The binder, a nanobody, covers a face of pseudoazurin from Rhodobacterales that is built mostly of loops. Leucine, proline and threonine side chains offer surfaces to pack against, with a glutamate and several basic residues nearby. Every structure here is computed, and the effect of each mutation is inferred from a prediction of the interface rather than measured.

Target sequence: MAEGTVHEVQMLNKHPDDKKKKNVFMPDIVRAMPGDTIRFVSVDKGHNSVSDKNMMPEGAEGWESKLSKDFEVTLTVEGTYGYYCTPHRSLGMVGLILVGDPSSNYEACKAAKQKGKAKKVYKDIFERADAMLAAEG

Starting binder: QVQLVESGGGLVQAGGSLRLSCVVSGSISSRYFMGWYRQAPGKQRELVAAITSEGETVYVDSVKGRFTISKDNAKKTVYLQMNSLKPEDTADYFCNLFDLGDGDLDVWGQGTQVTVSS

Numbering runs sequentially along each chain, with no antibody scheme. Mutated residues always belong to the binder, and the residues they contact belong to the target. Each variant is built on, and compared with, the best design so far, called the parent sequence.

Q: Binder Phe33 in CDR1 rests on the target's Leu67, Thr86 and Pro87, Val58 in CDR2 on Gly46, and Asp106 in CDR3 on Lys115. Would mutating Phe33 to Ile, Val58 to Ser and Asp106 to Gln change predicted binding?

A: Yes, it becomes far weaker, and the starting sequence stays the parent. No reliable docked arrangement emerges. Losing a broad ring, a nonpolar contact or a negative charge could each be responsible.

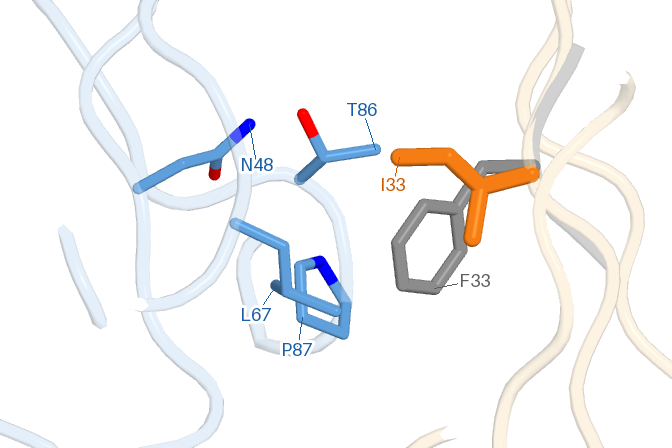
Phe33 to Ile, overlaid on the parent's pose near Leu67, Thr86 and Pro87, with the old side chain gray, the new one orange and target residues blue. Here and below, any dashes link polar atoms that lie close in one sampled model; a bond that most other predictions lack is treated as absent in the text.

Q: Consider Glu56 to Pro, Phe98 to Leu and Asp106 to Asn. Glu56 in CDR2 grazes Leu67, Phe98 in CDR3 lies against Tyr84 and Thr86, and Asp106 meets Lys115. Does this raise, lower or preserve predicted binding?

A: It lowers it sharply, leaving the binder's placement uncertain. Asn keeps the shape of Asp without its charge, which may matter beside a lysine, though the other mutations cloud that reading.

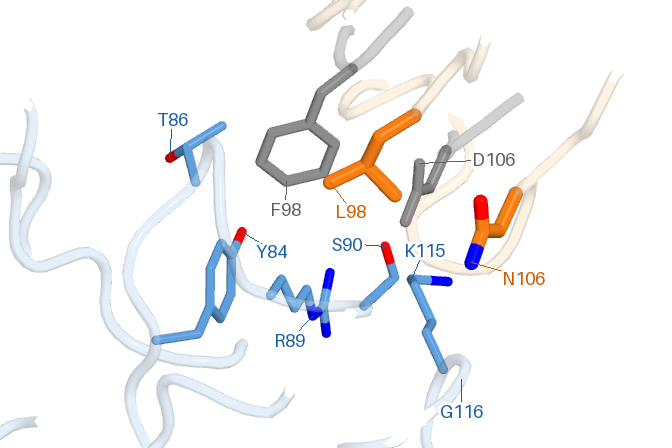
Phe98 to Leu and Asp106 to Asn, with target Tyr84, Thr86, Arg89 and Lys115.

Q: Phe33 covers Leu67, Thr86 and Pro87, while Leu105 in CDR3 has no lasting target contact. Were the binder to carry Phe33 to Leu and Leu105 to Ile, how would it fare?

A: Likely far worse than the parent sequence, as no dependable pose is found. Position 33 is the more natural suspect, since leucine cannot spread across that patch as a flat ring does.

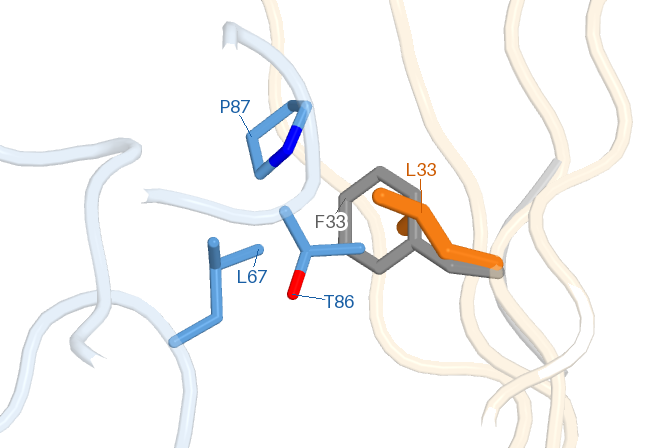
Phe33 to Leu, overlaid on the parent's pose beside target Leu67, Thr86 and Pro87.

Q: Val58 touches Gly46, Asp104 in CDR3 hydrogen-bonds to Asn54, and Asp106 lies against Lys115. Is mutating Val58 to Arg, Asp104 to Trp and Asp106 to Phe deleterious?

A: Yes, severely so in the prediction, which cannot settle on a complex. Removing two negative charges and adding a positive one plausibly suits this lysine-rich surface poorly, and all three side chains are bulkier.

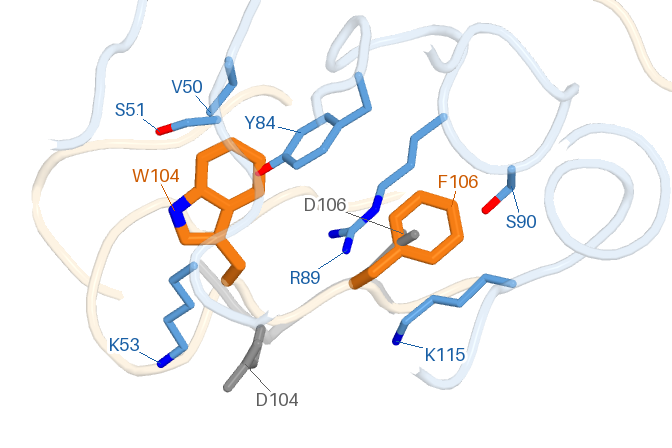
Asp104 to Trp and Asp106 to Phe, overlaid on the parent's pose near target Lys53, Arg89 and Lys115.

Q: Phe33 sits on Leu67, Thr86 and Pro87, and Asp106 on Lys115. Is predicted binding better after mutating Phe33 to Leu and Asp106 to Pro, or not?

A: It is much worse, with no trustworthy pose. Leu33 has now appeared in two losing variants, but proline also removes a charge and restricts the CDR3 backbone.

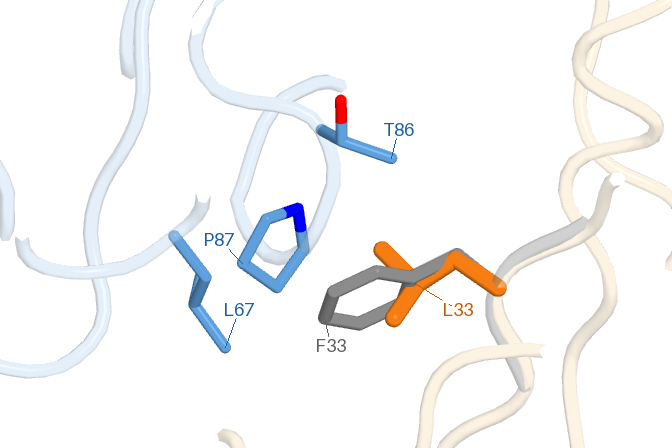
Phe33 to Leu, superimposed on the parent's pose with target Leu67, Thr86 and Pro87.

Q: Asp104 bonds to Asn54 and Asp106 contacts Lys115. If we mutate Asp104 to Gly and Asp106 to Thr, is the expected result a stronger or weaker binder?

A: Much weaker in the model, which finds no convincing placement. Only the aspartates change, so at least one matters. Neither replacement is bulky, which points to lost charge or hydrogen bonding, or a looser loop, more than crowding.

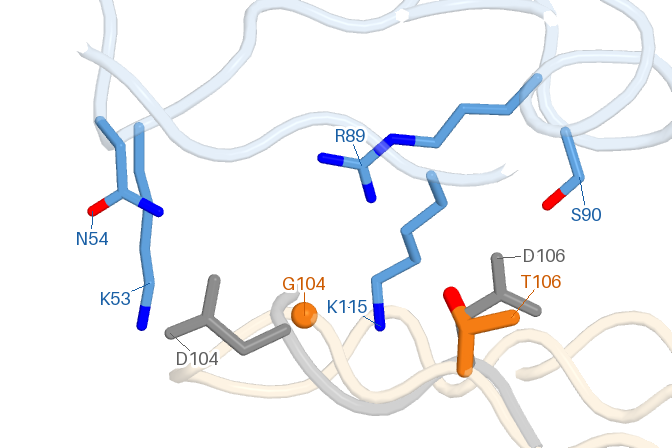
Asp104 to Gly and Asp106 to Thr, overlaid on the parent's pose near target Lys53, Asn54, Arg89 and Lys115.

Q: Glu56 brushes Leu67, and Leu100 in CDR3 leans on Glu64. Would mutating Glu56 to Ser and Leu100 to Trp make any difference to predicted binding?

A: Yes, it weakens greatly, and the docking is unresolved. Tryptophan may be too large for the space beside Glu64, though Glu56 could matter more than its light contact suggests.

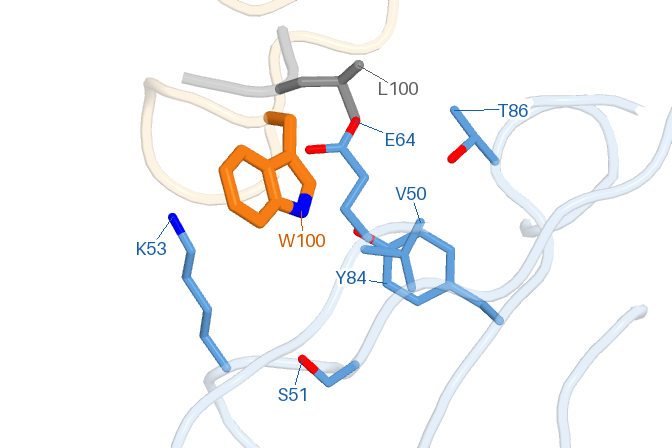
Leu100 to Trp, with target Lys53, Glu64, Tyr84 and Thr86.

Q: Consider Phe33 to Tyr and Asp102 to Asn. Phe33 lies over Leu67, Thr86 and Pro87, and Asp102 in CDR3 only skims Lys53. Does predicted binding rise, fall or hold?

A: It rises greatly, and this variant becomes the parent sequence. Tyr33 keeps the packing on Leu67 and Thr86 and adds a hydrogen bond to the target's Asn48, although it and binder Tyr37 stop packing on Pro87. Asn102 makes no steady contact. A retained ring with a new hydroxyl is an appealing explanation, but the two mutations are not tested separately.

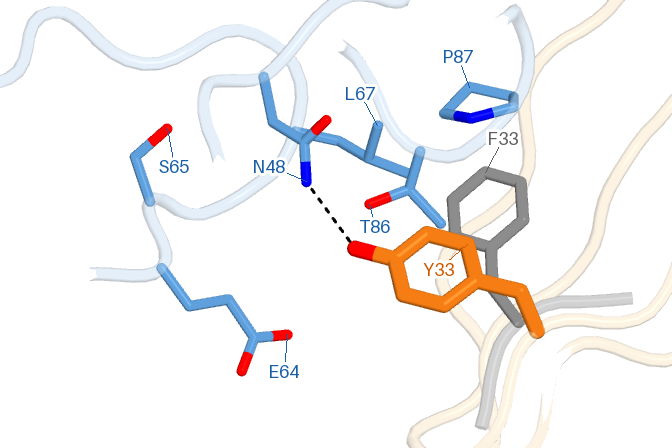
Phe33 to Tyr, with target Asn48, Leu67, Thr86 and Pro87.

Q: Tyr33 bonds to Asn48 and rests on Leu67 and Thr86. Phe98 now contacts Tyr84, Thr86 and Arg89, while Leu100 just reaches Lys53 and Glu64. How would a binder fare with Tyr33 to Leu, Phe98 to Asn and Leu100 to Tyr?

A: Likely far worse than the parent sequence, with no credible complex predicted. Both rings that meet Thr86 are gone, and the ring added at position 100 apparently does not compensate.

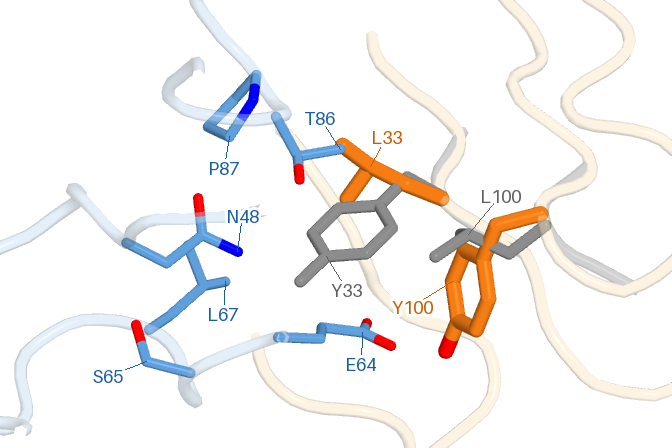
Tyr33 to Leu and Leu100 to Tyr, overlaid on the parent's pose near target Asn48, Glu64, Leu67 and Thr86.

Q: Phe98 sits against Tyr84, Thr86 and Arg89, and Asp104 now packs and forms a salt bridge with Lys53. Is mutating Phe98 to Leu and Asp104 to Thr deleterious?

A: Yes, predicted binding falls steeply and the pose is in doubt. Threonine cannot form that salt bridge, a plausible cause, although the smaller side chain at 98 may contribute.

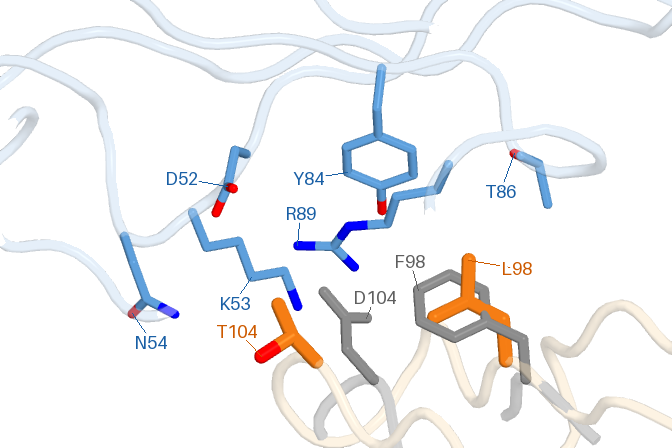
Phe98 to Leu and Asp104 to Thr, with target Lys53, Asn54, Tyr84 and Thr86.

Q: Thr52 in CDR2 lightly touches Leu67, Phe98 meets Tyr84, Thr86 and Arg89, and Asp106 meets Lys115. Is predicted binding better after mutating Thr52 to Leu, Phe98 to Trp and Asp106 to Gln?

A: No, it is far worse, and the binder finds no clear seat. The larger side chains may crowd the interface, and once again the charge at 106 is missing.

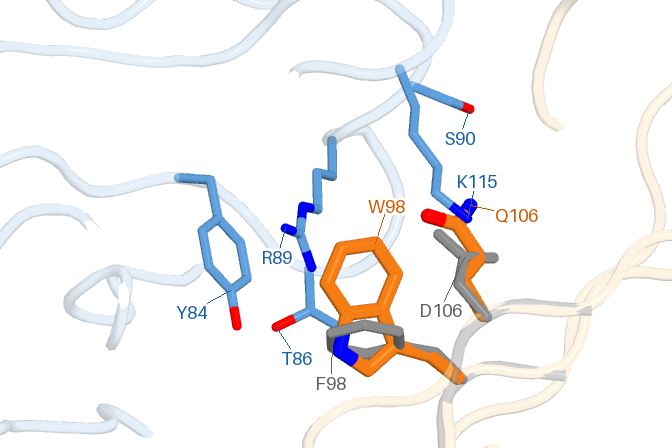
Phe98 to Trp and Asp106 to Gln, overlaid on the parent's pose near target Tyr84, Thr86, Arg89 and Lys115.

Q: Phe98 packs against Tyr84, Thr86 and Arg89, Leu100 grazes Lys53 and Glu64, and Gly103 in CDR3 has no stable contact. If we mutate Phe98 to Ile, Leu100 to Arg and Gly103 to Pro, is the expected binder stronger or weaker?

A: Stronger in the model, so this is the new parent sequence. Ile98 packs on Thr86 alone, Arg100 forms a salt bridge with Glu64, and the Pro103 backbone hydrogen-bonds to Arg89.

The pose also shifts. Binder Tyr37 regains Pro87, and Asp104 stops packing on Lys53 but bonds to Asn54 and, through its backbone, to Lys115. Tyr33 loses Asn48 and Leu67. Charge pairing and a stiffer loop may jointly explain the gain. Evidently neither a ring at 98 nor the Asn48 bond is indispensable.

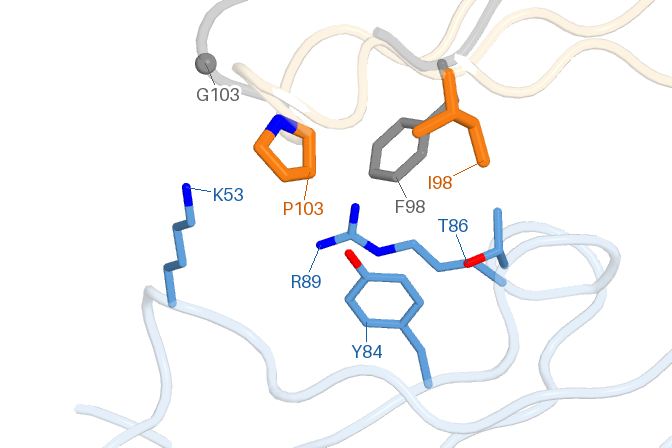
Phe98 to Ile and Gly103 to Pro, with target Lys53, Tyr84, Thr86 and Arg89.

Q: Neither Thr57 in CDR2 nor Leu105 in CDR3 keeps contact with the target. Would mutating Thr57 to Ile and Leu105 to Ile alter predicted binding?

A: Yes, it strengthens, and both mutations join the parent sequence. Neither isoleucine steadily touches the target, so direct contacts do not explain it. They may reposition their neighbors, since binder Glu56 gains a hydrogen bond to the backbone of Leu67 and Asp106 gains a salt bridge with Arg89. Ile105 earlier lost alongside Leu33, which adds to the suspicion on that leucine.

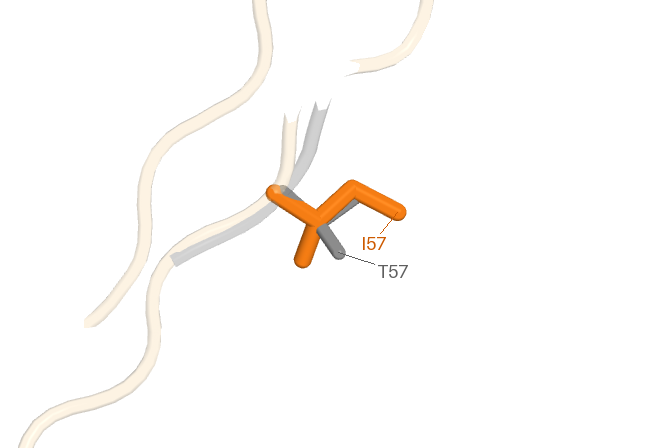
Thr57 to Ile, with no target residue near enough to draw.

Q: Consider Glu56 to Ser, Pro103 to Lys and Asp104 to Glu. Glu56 contacts Lys66 and the Leu67 backbone, Pro103 contacts Lys53 and Arg89, and Asp104 engages Lys53, Asn54 and Lys115. Is predicted binding raised, lowered or preserved?

A: It is lowered substantially. Ser56 and Lys103 hold no steady contacts, and Glu104 trades the aspartate's partners for a salt bridge with Arg89. Binder Asp106 loses its own bridge to Arg89, and framework Trp108 loses a hydrogen bond to Ser90. The longer acid may compete with Asp106, while Lys103 brings positive charge toward a basic patch.

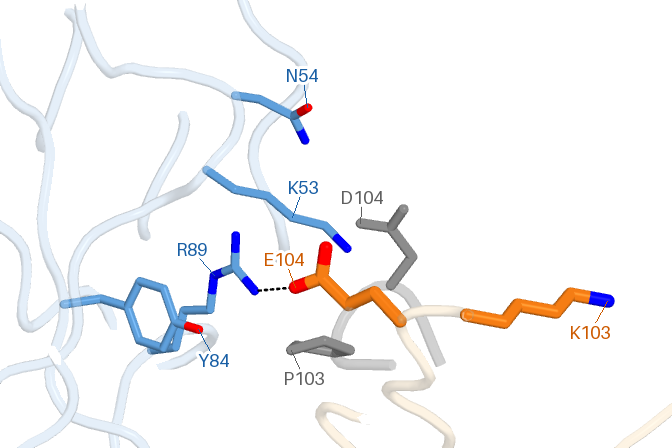
Asp104 to Glu and Pro103 to Lys, with the parent laid onto the new pose near target Lys53, Asn54 and Arg89.

Q: Tyr33 rests on Thr86 and Pro87, Glu56 on Lys66 and Leu67, and Asp106 bridges to Arg89 while touching Lys115. How would the binder fare with Tyr33 to Pro, Glu56 to Pro and Asp106 to Met?

A: Likely far worse, as the prediction yields no secure pose. Three contacting side chains are replaced together, and the prolines may distort CDR1 and CDR2.

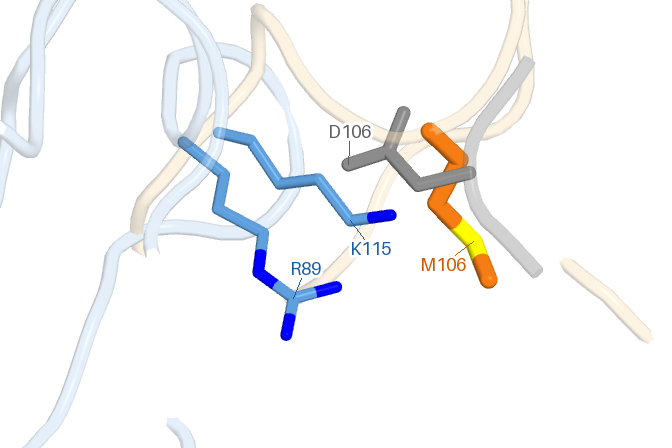
Asp106 to Met, overlaid on the parent's pose beside target Arg89 and Lys115.

Q: Arg31 in CDR1 and Arg100 both form salt bridges with Glu64, and Tyr33 packs on Thr86 and Pro87. Is mutating Arg31 to His, Tyr33 to Phe and Arg100 to Tyr deleterious?

A: Yes, the predicted loss is large. His31 hydrogen-bonds to Glu64, Phe33 keeps the same packing, and Tyr100 rests on Glu64 and Thr86, hydrogen-bonding to the latter. Asp104 loses its backbone bond to Lys115. Giving up both salt bridges is the likeliest cause, though it is not isolated.

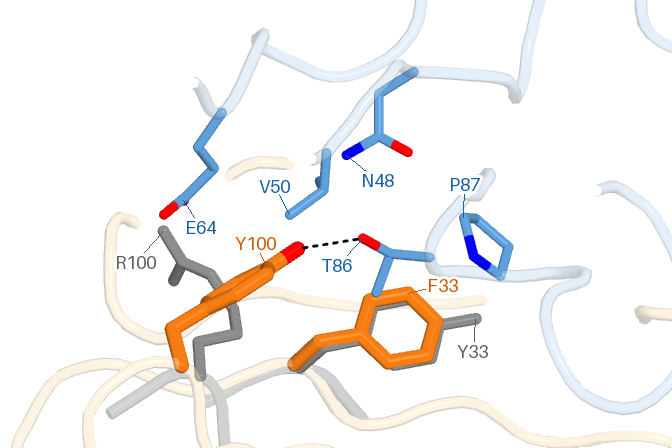
Arg100 to Tyr and Tyr33 to Phe, with target Asn48, Glu64, Thr86 and Pro87.

The best design overall carries Phe33 to Tyr, Thr57 to Ile, Phe98 to Ile, Leu100 to Arg, Asp102 to Asn, Gly103 to Pro and Leu105 to Ile. It is predicted to bind far better than the start, with a confidently modelled interface.

Final binder: QVQLVESGGGLVQAGGSLRLSCVVSGSISSRYYMGWYRQAPGKQRELVAAITSEGEIVYVDSVKGRFTISKDNAKKTVYLQMNSLKPEDTADYFCNLIDRGNPDIDVWGQGTQVTVSS

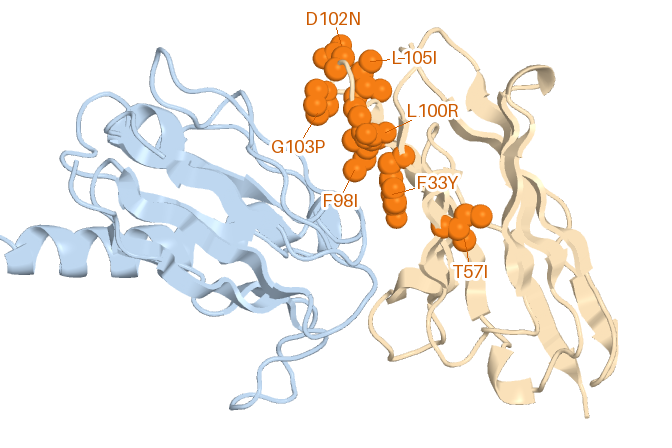
The whole final complex, with the target pale blue, the binder pale orange and side chains that differ from the start as orange spheres.

The predictions favor a binder that packs against the target's Thr86 and Pro87 and pairs with the charges around them. The best design packs with an aromatic ring at 33, Ile98 and framework Tyr37, which also reaches Leu91. Its Arg31 and Arg100 meet the target's Glu64, while the short acids Asp104 and Asp106 serve Lys53, Asn54, Arg89 and Lys115. Pro103 appears to support that loop, and Glu56 and Val58 hold the edge at Lys66, Leu67 and Gly46.

The predictions disfavor variants that lose the ring at 33, replace Glu56 or either of those aspartates, or put a large aromatic at 100. Because every variant combines mutations, these preferences rest on recurring patterns, and none is established for a single residue.